# Reshaping an antibody Fv against a Brevundimonas phosphatase

The site on this TIGR01244 family phosphatase from Brevundimonas posed a problem of mixed chemistry. An acidic loop, several arginines and exposed hydrophobic side chains lay together, so a binder had to accommodate both charges while covering nonpolar surface.

Target sequence: MHEPKQLDFATFASGQLTPADVPLLQEHGFASLVNHRPEDEEIGQPASEAIRIAAETAGLRYVHLPVSGMPDAVAVQGTAEVLAALQPGEKVLMFCRSGMRSTAAWALARRSQGADPDTLREAAANAGYDLSRLPL

Starting Fv: VH: EVQLVQSGAEVKKPGASVKVSCKASGYTFTDYAMHWVRQAPGQGLEWIGGIALANGRAFYRRKFQGRVTMTADTSTSTVYMELSSLRSEDTAVYYCARVHEYSGSSLGYWGQGTLVTVSS VL: DVQVTQSPSSLSASVGDRVTITCRSSQSDPFLEFDNPLSWYLHKPGKAPQLLIYEASIRASGVPDRFSGSGSGTDFTLTISSLQPEDFATYYCQQNYGLTLTFGQGTKVEIK

Structure prediction before any mutation:
């Protein structure tokens, strides 16, 4: 399993998960899982449906918000809605192929909520994601 | 320990078919895709296609579409590549390769290679 | 399909030299803009290819730290900080575009 990288108090990003990874997320206190990866980007990529079944079986909320490159308004709004629905103390993991598109969607969602652009870039960089090319 | 062991060298006539096997061990066979890559003499590496082992779905480079078939036998953890209507330019070493654990577009483990020679 | 072009096609260097190989992708695909799916391989005659670098910059297990990868978007670099005799090989970069994997044409590294 890719190691989750923390973006803020509640939000983590990672690369691609398998259905077998999902029970481990519940054990580590995650309540919500967001899949930012479009289907069929790689041969052997786990289907969103397989991950959804594993997530719901483990008691995690699951949303599939595919992002192909720059996150669009639908993906950004959906990501912002997931963040707003978190209860105090709850954590969300967001993933795509590498975590980069999830980090971008998170940054744009937080930006739409008024977060400072420099703070977002710094948090992403500390997690290992370079957002210097993302318009914030 | 991940191992990929391929079938032995083959000599074929133009117009024939060849079927190369790749037996996998040391991991859960259905967790990772398998790809096939070849290298003709004096040439670079050329991707042929790949197969998702969880569902058996195969995808091929357009150049090989219609001539290549990739299959798997889960009970023996073996992947097969069959190339038909062979031509002299199909002479190459054929490799099976499994994707890396952390990067599904990177080929982390390779078989030893199978020389296929097509000559009249 | 995306083209991946390596430079140079071949080079000669001495043991201890710093060697730089570049790879340029013809595609500014949205997958590539925010992801670094580029891999580097070493291939010697009679041996299977060996993964050196994945995700543009991460060394595969057991790869010496003299090998490093960098770059993003369309321009990527493999660097060997101090060439060793065992580094004679042909080096390949590789990316995917959708479900298709594409290798560069290769860079042959020869010792003077």
């Amino acid at each position: 399993m890719h190691e989750p990288k923390q973006l803020d108090f509640a939000t983590f990003a990672s690369g691609q998960l398998t259905p077998a990874d999902v029970p481990l997320l519940q054990e580590h206190g995650f309540a919500s899982l967001v899949n930012h990866r479009p289907e069929d980007e790689e041969i052997g990529q786990p289907a969103s449906e397989a991950i959804r079944i594993a997530a719901e079986t483990a008691g995690l909320r699951y949303v599939h918000l595919p992002v192909s490159g720059m996150p669009d308004a639908v993906a950004v709004q959906g990501t912002a809605e997931v963040l707003a629905a978190l209860q105090p103390g709850e954590k969300v993991l967001m993933f795509c192929r590498s975590g980069m598109r999830s980090t971008a969607a998170w940054a744009l969602a937080r930006r739409s909520q008024g977060a400072d652009p420099d703070t977002l870039r710094e948090a992403a960089a500390n997690a290992g994601y370079d957002l210097s090319r993302l318009p914030l | 320990e991940v191992q990929l062991v391929q079938s032995g060298a083959e000599v074929k006539k133009p117009g024939a078919s060849v079927k190369v096997s790749c037996k996998a061990s040391g991991y859960t066979f259905t967790d990772y895709a398998m790809h096939w890559v070849r290298q003709a003499p004096g040439q670079g590496l050329e991707w042929i296609g790949g197969i998702a082992l969880a569902n058996g779905r195969a995808f091929y480079r357009r150049k090989f579409q219609g001539r290549v078939t990739m299959t798997a036998d889960t009970s023996t953890s073996t992947v097969y590549m069959e190339l038909s209507s062979l031509r002299s330019e199909d002479t190459a070493v054929y490799y099976c390769a499994r994707v890396h654990e952390y990067s599904g577009s990177s080929l982390g483990y390779w078989g030893q290679g199978t020389l296929v020679t097509v000559s009249s | 399909d995306v083209q991946v072009t390596q430079s140079p096609s071949s080079l000669s260097a001495s043991v201890g030299d710093r060697v730089t190989i570049t790879c340029r992708s013809s595609q500014s695909d949205p997958f590539l803009e925010f992801d670094n799916p580029l891999s580097w391989y070493l291939h010697k005659p009679g041996k299977a290819p060996q993964l050196l670098i994945y995700e543009a910059s991460i060394r595969a297990s057991g790869v010496p730290d003299r090998f490093s990868g960098s770059g993003s978007g369309t321009d990527f670099t493999l660097t060997i900080s101090s060439l060793q005799p065992e580094d004679f090989a042909t080096y390949y970069c590789q990316q995917n575009y959708g479900l298709t994997l594409t290798f560069g044409q290769g860079t042959k590294v020869e010792i003077k």

All structures and binding effects described here were predicted by computation, and none was measured. HC and LC mark the binder's heavy and light chains, each numbered sequentially; residues without a chain label belong to the target.

Initially, HC A33, HC H35, HC F59 and LC L99 gathered around I43, while HC R57 paired with D40. LC D35 and LC E55 formed salt bridges to R97, and LC F34 lay against M100 and L134. Each trial was compared with the parent, the best design up to that point.

## Trial 1: HC A52→W/HC R57→Y

Predicted affinity declined sharply from the parent's. HC A52 had grazed I43 and G44, and HC R57 had formed a salt bridge with D40. The variant could not be placed reliably, perhaps because of crowding, the lost charge or both.

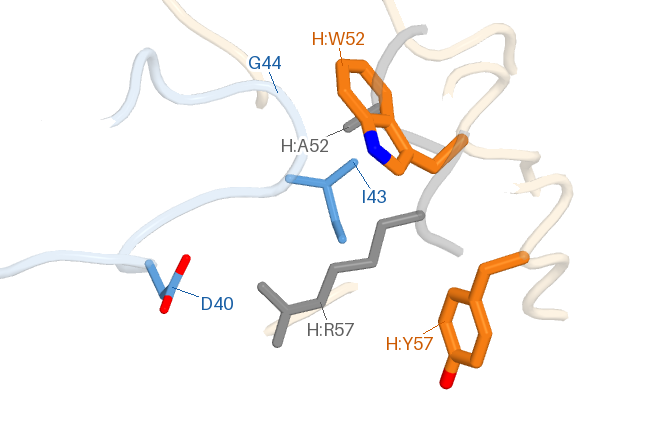
HC A52→W/HC R57→Y near D40, I43 and G44, with old side chains gray, new ones orange and target residues blue. The close-ups each come from a single predicted structure, whose polar contacts are dashed; the text goes by what most predictions agree on, which may be fewer bonds.

## Trial 2: HC S105→N/LC F34→Y

This variant underperformed the parent in modelled binding. HC N105 rested against E42, which serine had only brushed, and LC Y34 added M70 to its contacts with M100 and L134. These gains did not explain the decline, though burying a tyrosine hydroxyl can be costly.

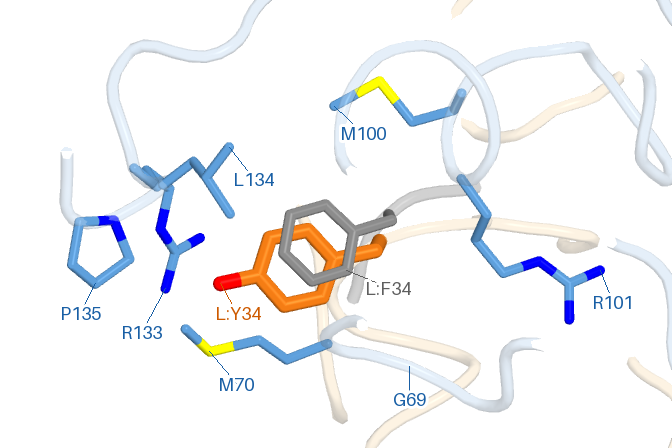
LC F34→Y among M70, M100, R101 and L134.

## Trial 3: HC S105→T/LC E33→R

Judged against the parent, the predicted hold was looser. HC T105 skimmed E42 as serine had, LC R33 lost glutamate's faint contact with R133, and HC H35 came away from I43. Placing a positive charge near R133 may have contributed.

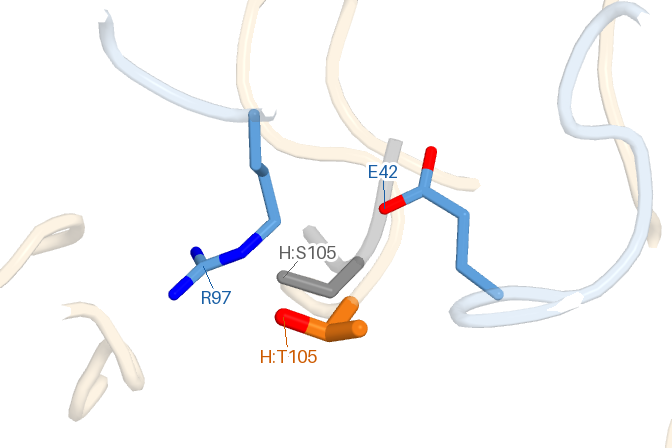
HC S105→T with E42 and R97.

## Trial 4: LC E33→I/LC E55→D

These changes appeared beneficial to computed binding. Where glutamate had hardly reached R133, LC I33 lay against it and made a backbone hydrogen bond. LC D55 kept the salt bridge to R97. Isoleucine plausibly suited the nonpolar stem of R133, although neither change was tested alone. Both were carried forward.

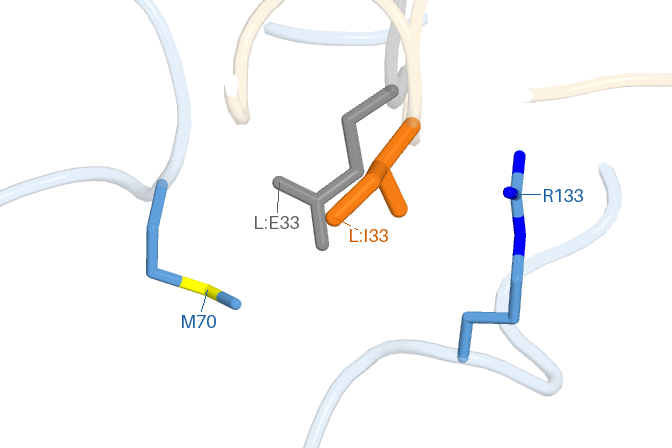
LC E33→I beside M70 and R133.

## Trial 5: LC D35→N/LC P37→W

This form was predicted to grip the target far less tightly. LC D35 had bridged to R97 and R101, whereas the similarly sized but neutral asparagine held no steady contact. LC W37 touched E41 as well as proline's partner, R97. Lost charge or added bulk could have been responsible.

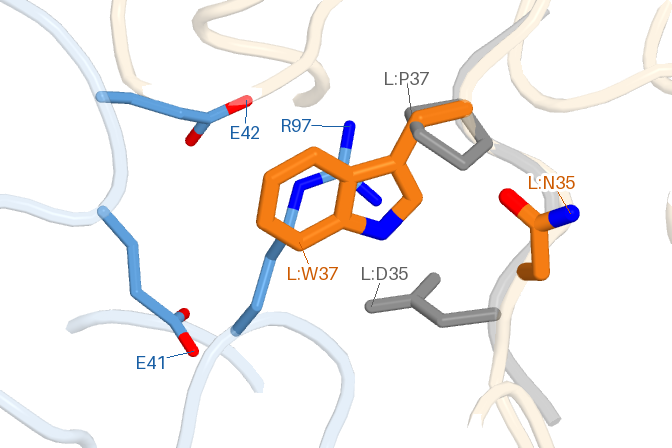
LC D35→N/LC P37→W near E41, E42 and R97, with the parent laid onto the variant's pose.

## Trial 6: LC I33→Q/LC D35→W

The variant was expected to bind much less strongly than the parent. It gave up the isoleucine against R133 and the carboxylate serving R97 and R101. No dependable pose emerged, but a large neutral ring seemed a poor replacement for those salt bridges.

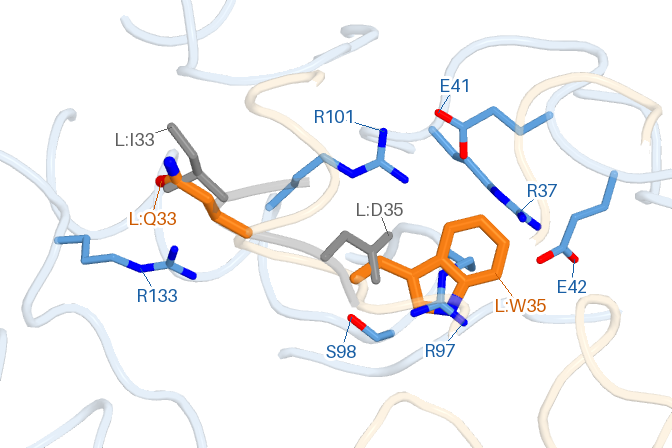
LC I33→Q/LC D35→W near R97, S98, R101 and R133, with the variant laid onto the parent's pose.

## Trial 7: LC F31→E/LC D35→T

Computed affinity fell below the parent's. LC F31 had contacted S68 and R101, while glutamate met S68 and G69. LC T35 leaned on R101 but made neither of aspartate's salt bridges, again suggesting that charge mattered there.

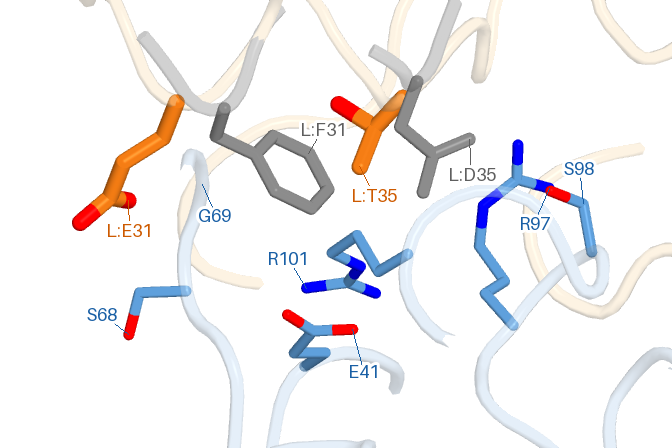
LC F31→E/LC D35→T with S68, G69, R97 and R101.

## Trial 8: LC P37→E/LC L99→V

In predicted binding, this variant trailed the parent badly. LC P37 had rested on R97, and LC L99 on E42 and I43; where their replacements sat was uncertain. Removing proline may have loosened CDR-L1, or valine may have been too short.

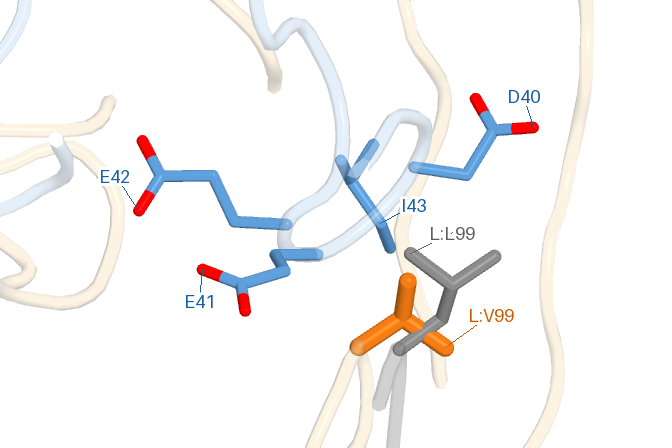
LC L99→V beside E42 and I43.

## Trial 9: HC A33→V/HC G104→Y

The modelled hold was far looser than the parent's. HC A33 had sat against I43, with HC G104 just reaching E42. The variant had no trustworthy placement, so crowding of this target loop remained only a possible explanation.

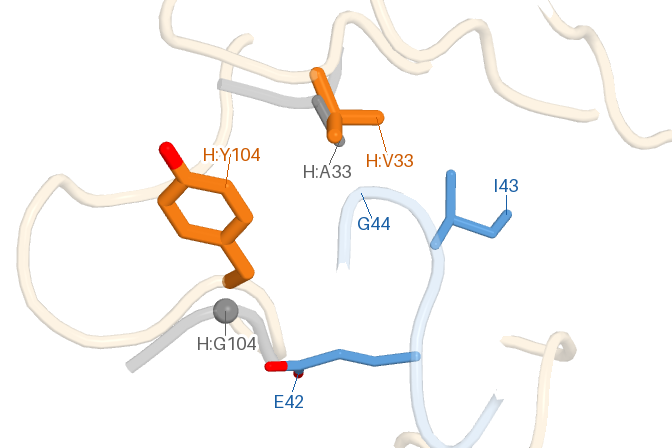
HC A33→V/HC G104→Y with E42, I43 and G44.

## Trial 10: HC L53→P/LC F31→R

This pair appeared to help predicted binding. HC position 53 made no stable contact before or after. LC R31 exchanged phenylalanine's packing against S68 and R101 for a backbone-to-backbone hydrogen bond with G69 and a backbone hydrogen bond to R101.

Nearby, LC L32 reached R97 and LC I33 reached G69 and M70, although the LC D35 bridge to R101 and an HC S105 hydrogen bond to E42 disappeared. This suggested a resettled CDR-L1 more than a new charge pair, but the changes were not separated. Both entered the parent.

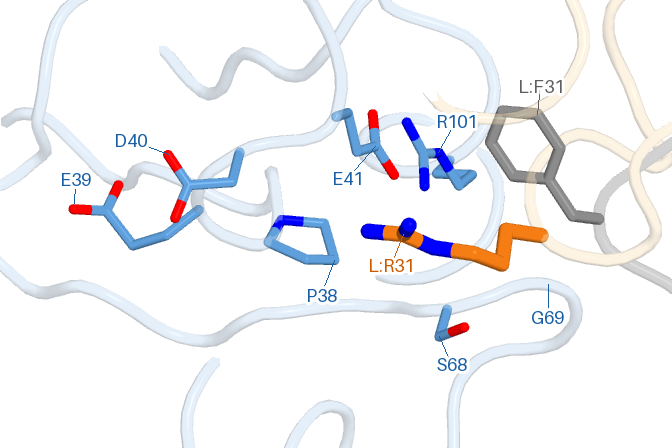
LC F31→R near D40, S68, G69 and R101.

## Trial 11: LC D55→E/LC N96→Q

This form was computed to grip the target more tightly. LC position 55 returned to glutamate and still paired with R97. LC Q96 hydrogen-bonded to the backbone of E41, where asparagine had made no lasting contact, so its extra methylene may have supplied the reach. LC F34 also gained contact with R101. Both changes were kept.

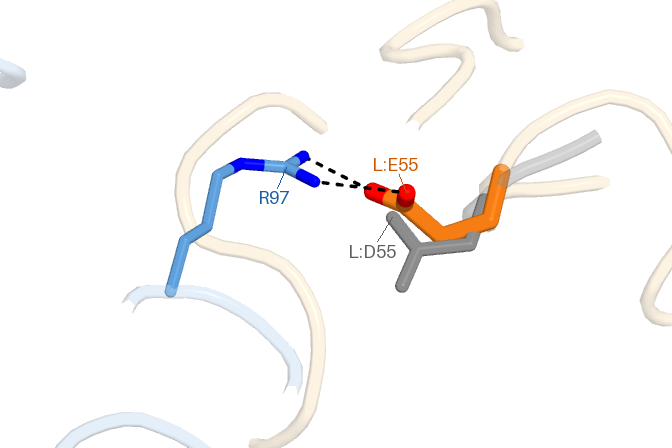
LC D55→E beside R97.

## Trial 12: HC G50→R/HC A52→Y

The variant was predicted to bind far more weakly than the parent. Both original CDR-H2 residues had lightly touched I43, and the variant found no convincing pose. As in trial 1, large side chains may have filled space that I43 needed.

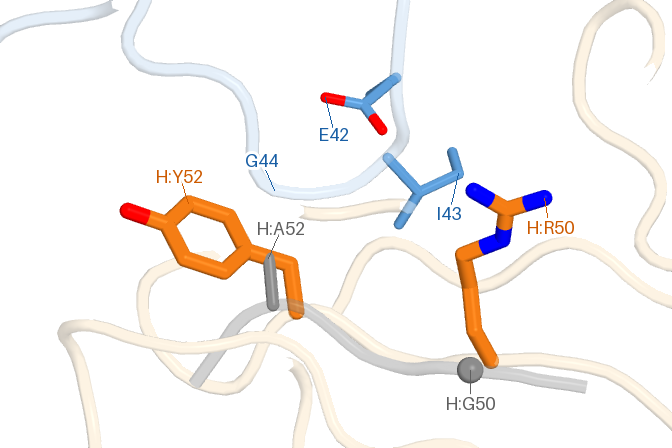
HC G50→R/HC A52→Y with E42, I43 and G44.

## Trial 13: HC I51→M/LC P37→Y

Expected affinity dropped steeply. HC position 51 stayed at the fringe of I43. LC Y37 pressed against R97 and hydrogen-bonded to it, where proline had only brushed it. However, LC R31 lost its bond to R101, LC L32 left R97 and LC I33 left M70, suggesting that the ring disturbed the surrounding loop.

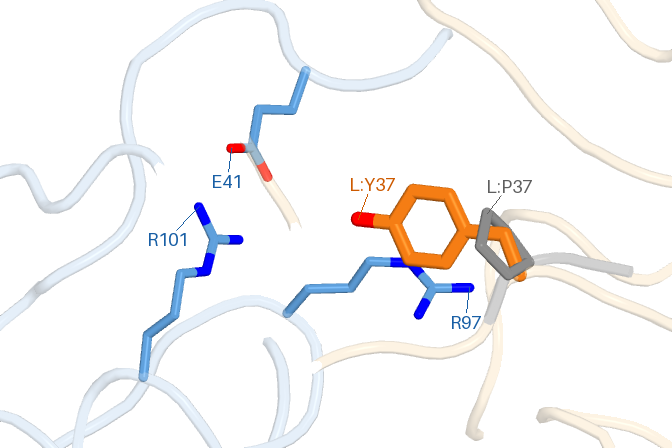
LC P37→Y near E41, R97 and R101.

## Trial 14: HC G104→Y/LC R31→Y

Modelled binding fell far short of the parent's. HC Y104 covered E42 and G44, where glycine had scarcely met E42. LC Y31 retained arginine's backbone hydrogen bonds and added S68. The contacts did not explain the loss, though trial 9 had also contained HC G104→Y.

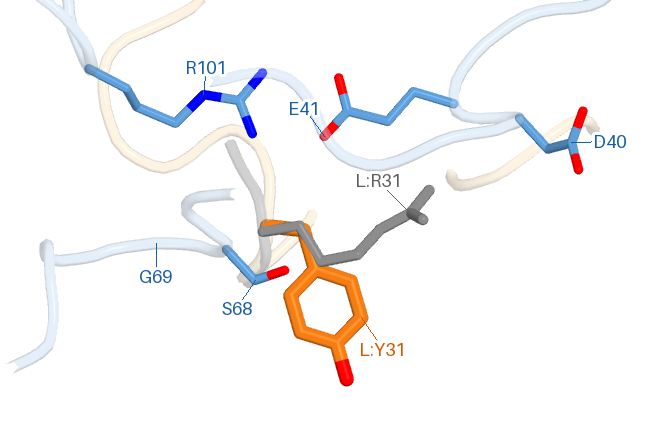
LC R31→Y with S68, G69 and R101.

## The resulting design

The best design came from trial 11 and was predicted to bind far better than the start. It carried HC L53→P/LC F31→R/LC E33→I/LC N96→Q.

Final Fv: VH: EVQLVQSGAEVKKPGASVKVSCKASGYTFTDYAMHWVRQAPGQGLEWIGGIAPANGRAFYRRKFQGRVTMTADTSTSTVYMELSSLRSEDTAVYYCARVHEYSGSSLGYWGQGTLVTVSS VL: DVQVTQSPSSLSASVGDRVTITCRSSQSDPRLIFDNPLSWYLHKPGKAPQLLIYEASIRASGVPDRFSGSGSGTDFTLTISSLQPEDFATYYCQQQYGLTLTFGQGTKVEIK

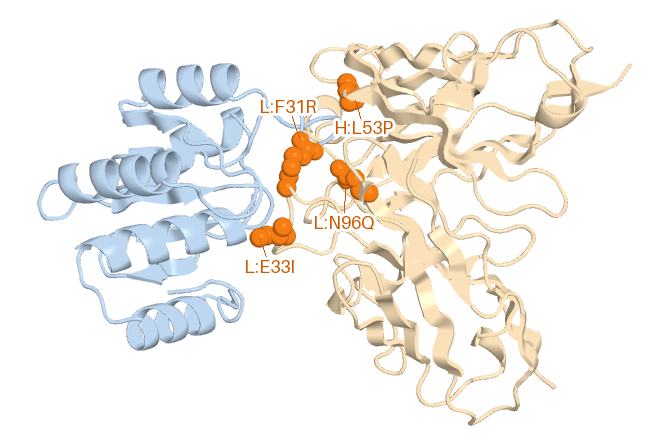
The final complex, with the target pale blue, the binder pale orange and side chains differing from the start as orange spheres.

## What this target wanted

The predictions favored carboxylates facing R97: aspartate at LC 35 and either acid at LC 55. They also favored hydrophobic LC I33 and LC F34 against the patch around M70 and M100, LC R31 making backbone hydrogen bonds, and LC Q96 reaching the E41 backbone. Around I43, the preferred designs kept HC F59 and LC L99 for packing, with small residues at HC 33, HC 50 and HC 52.

The predictions argued against adding bulk around I43, placing tyrosine at HC 104, neutralizing LC D35 or replacing LC P37. Because changes always came in pairs, these preferences remained inferences, and extra contacts alone did not ensure better predicted binding.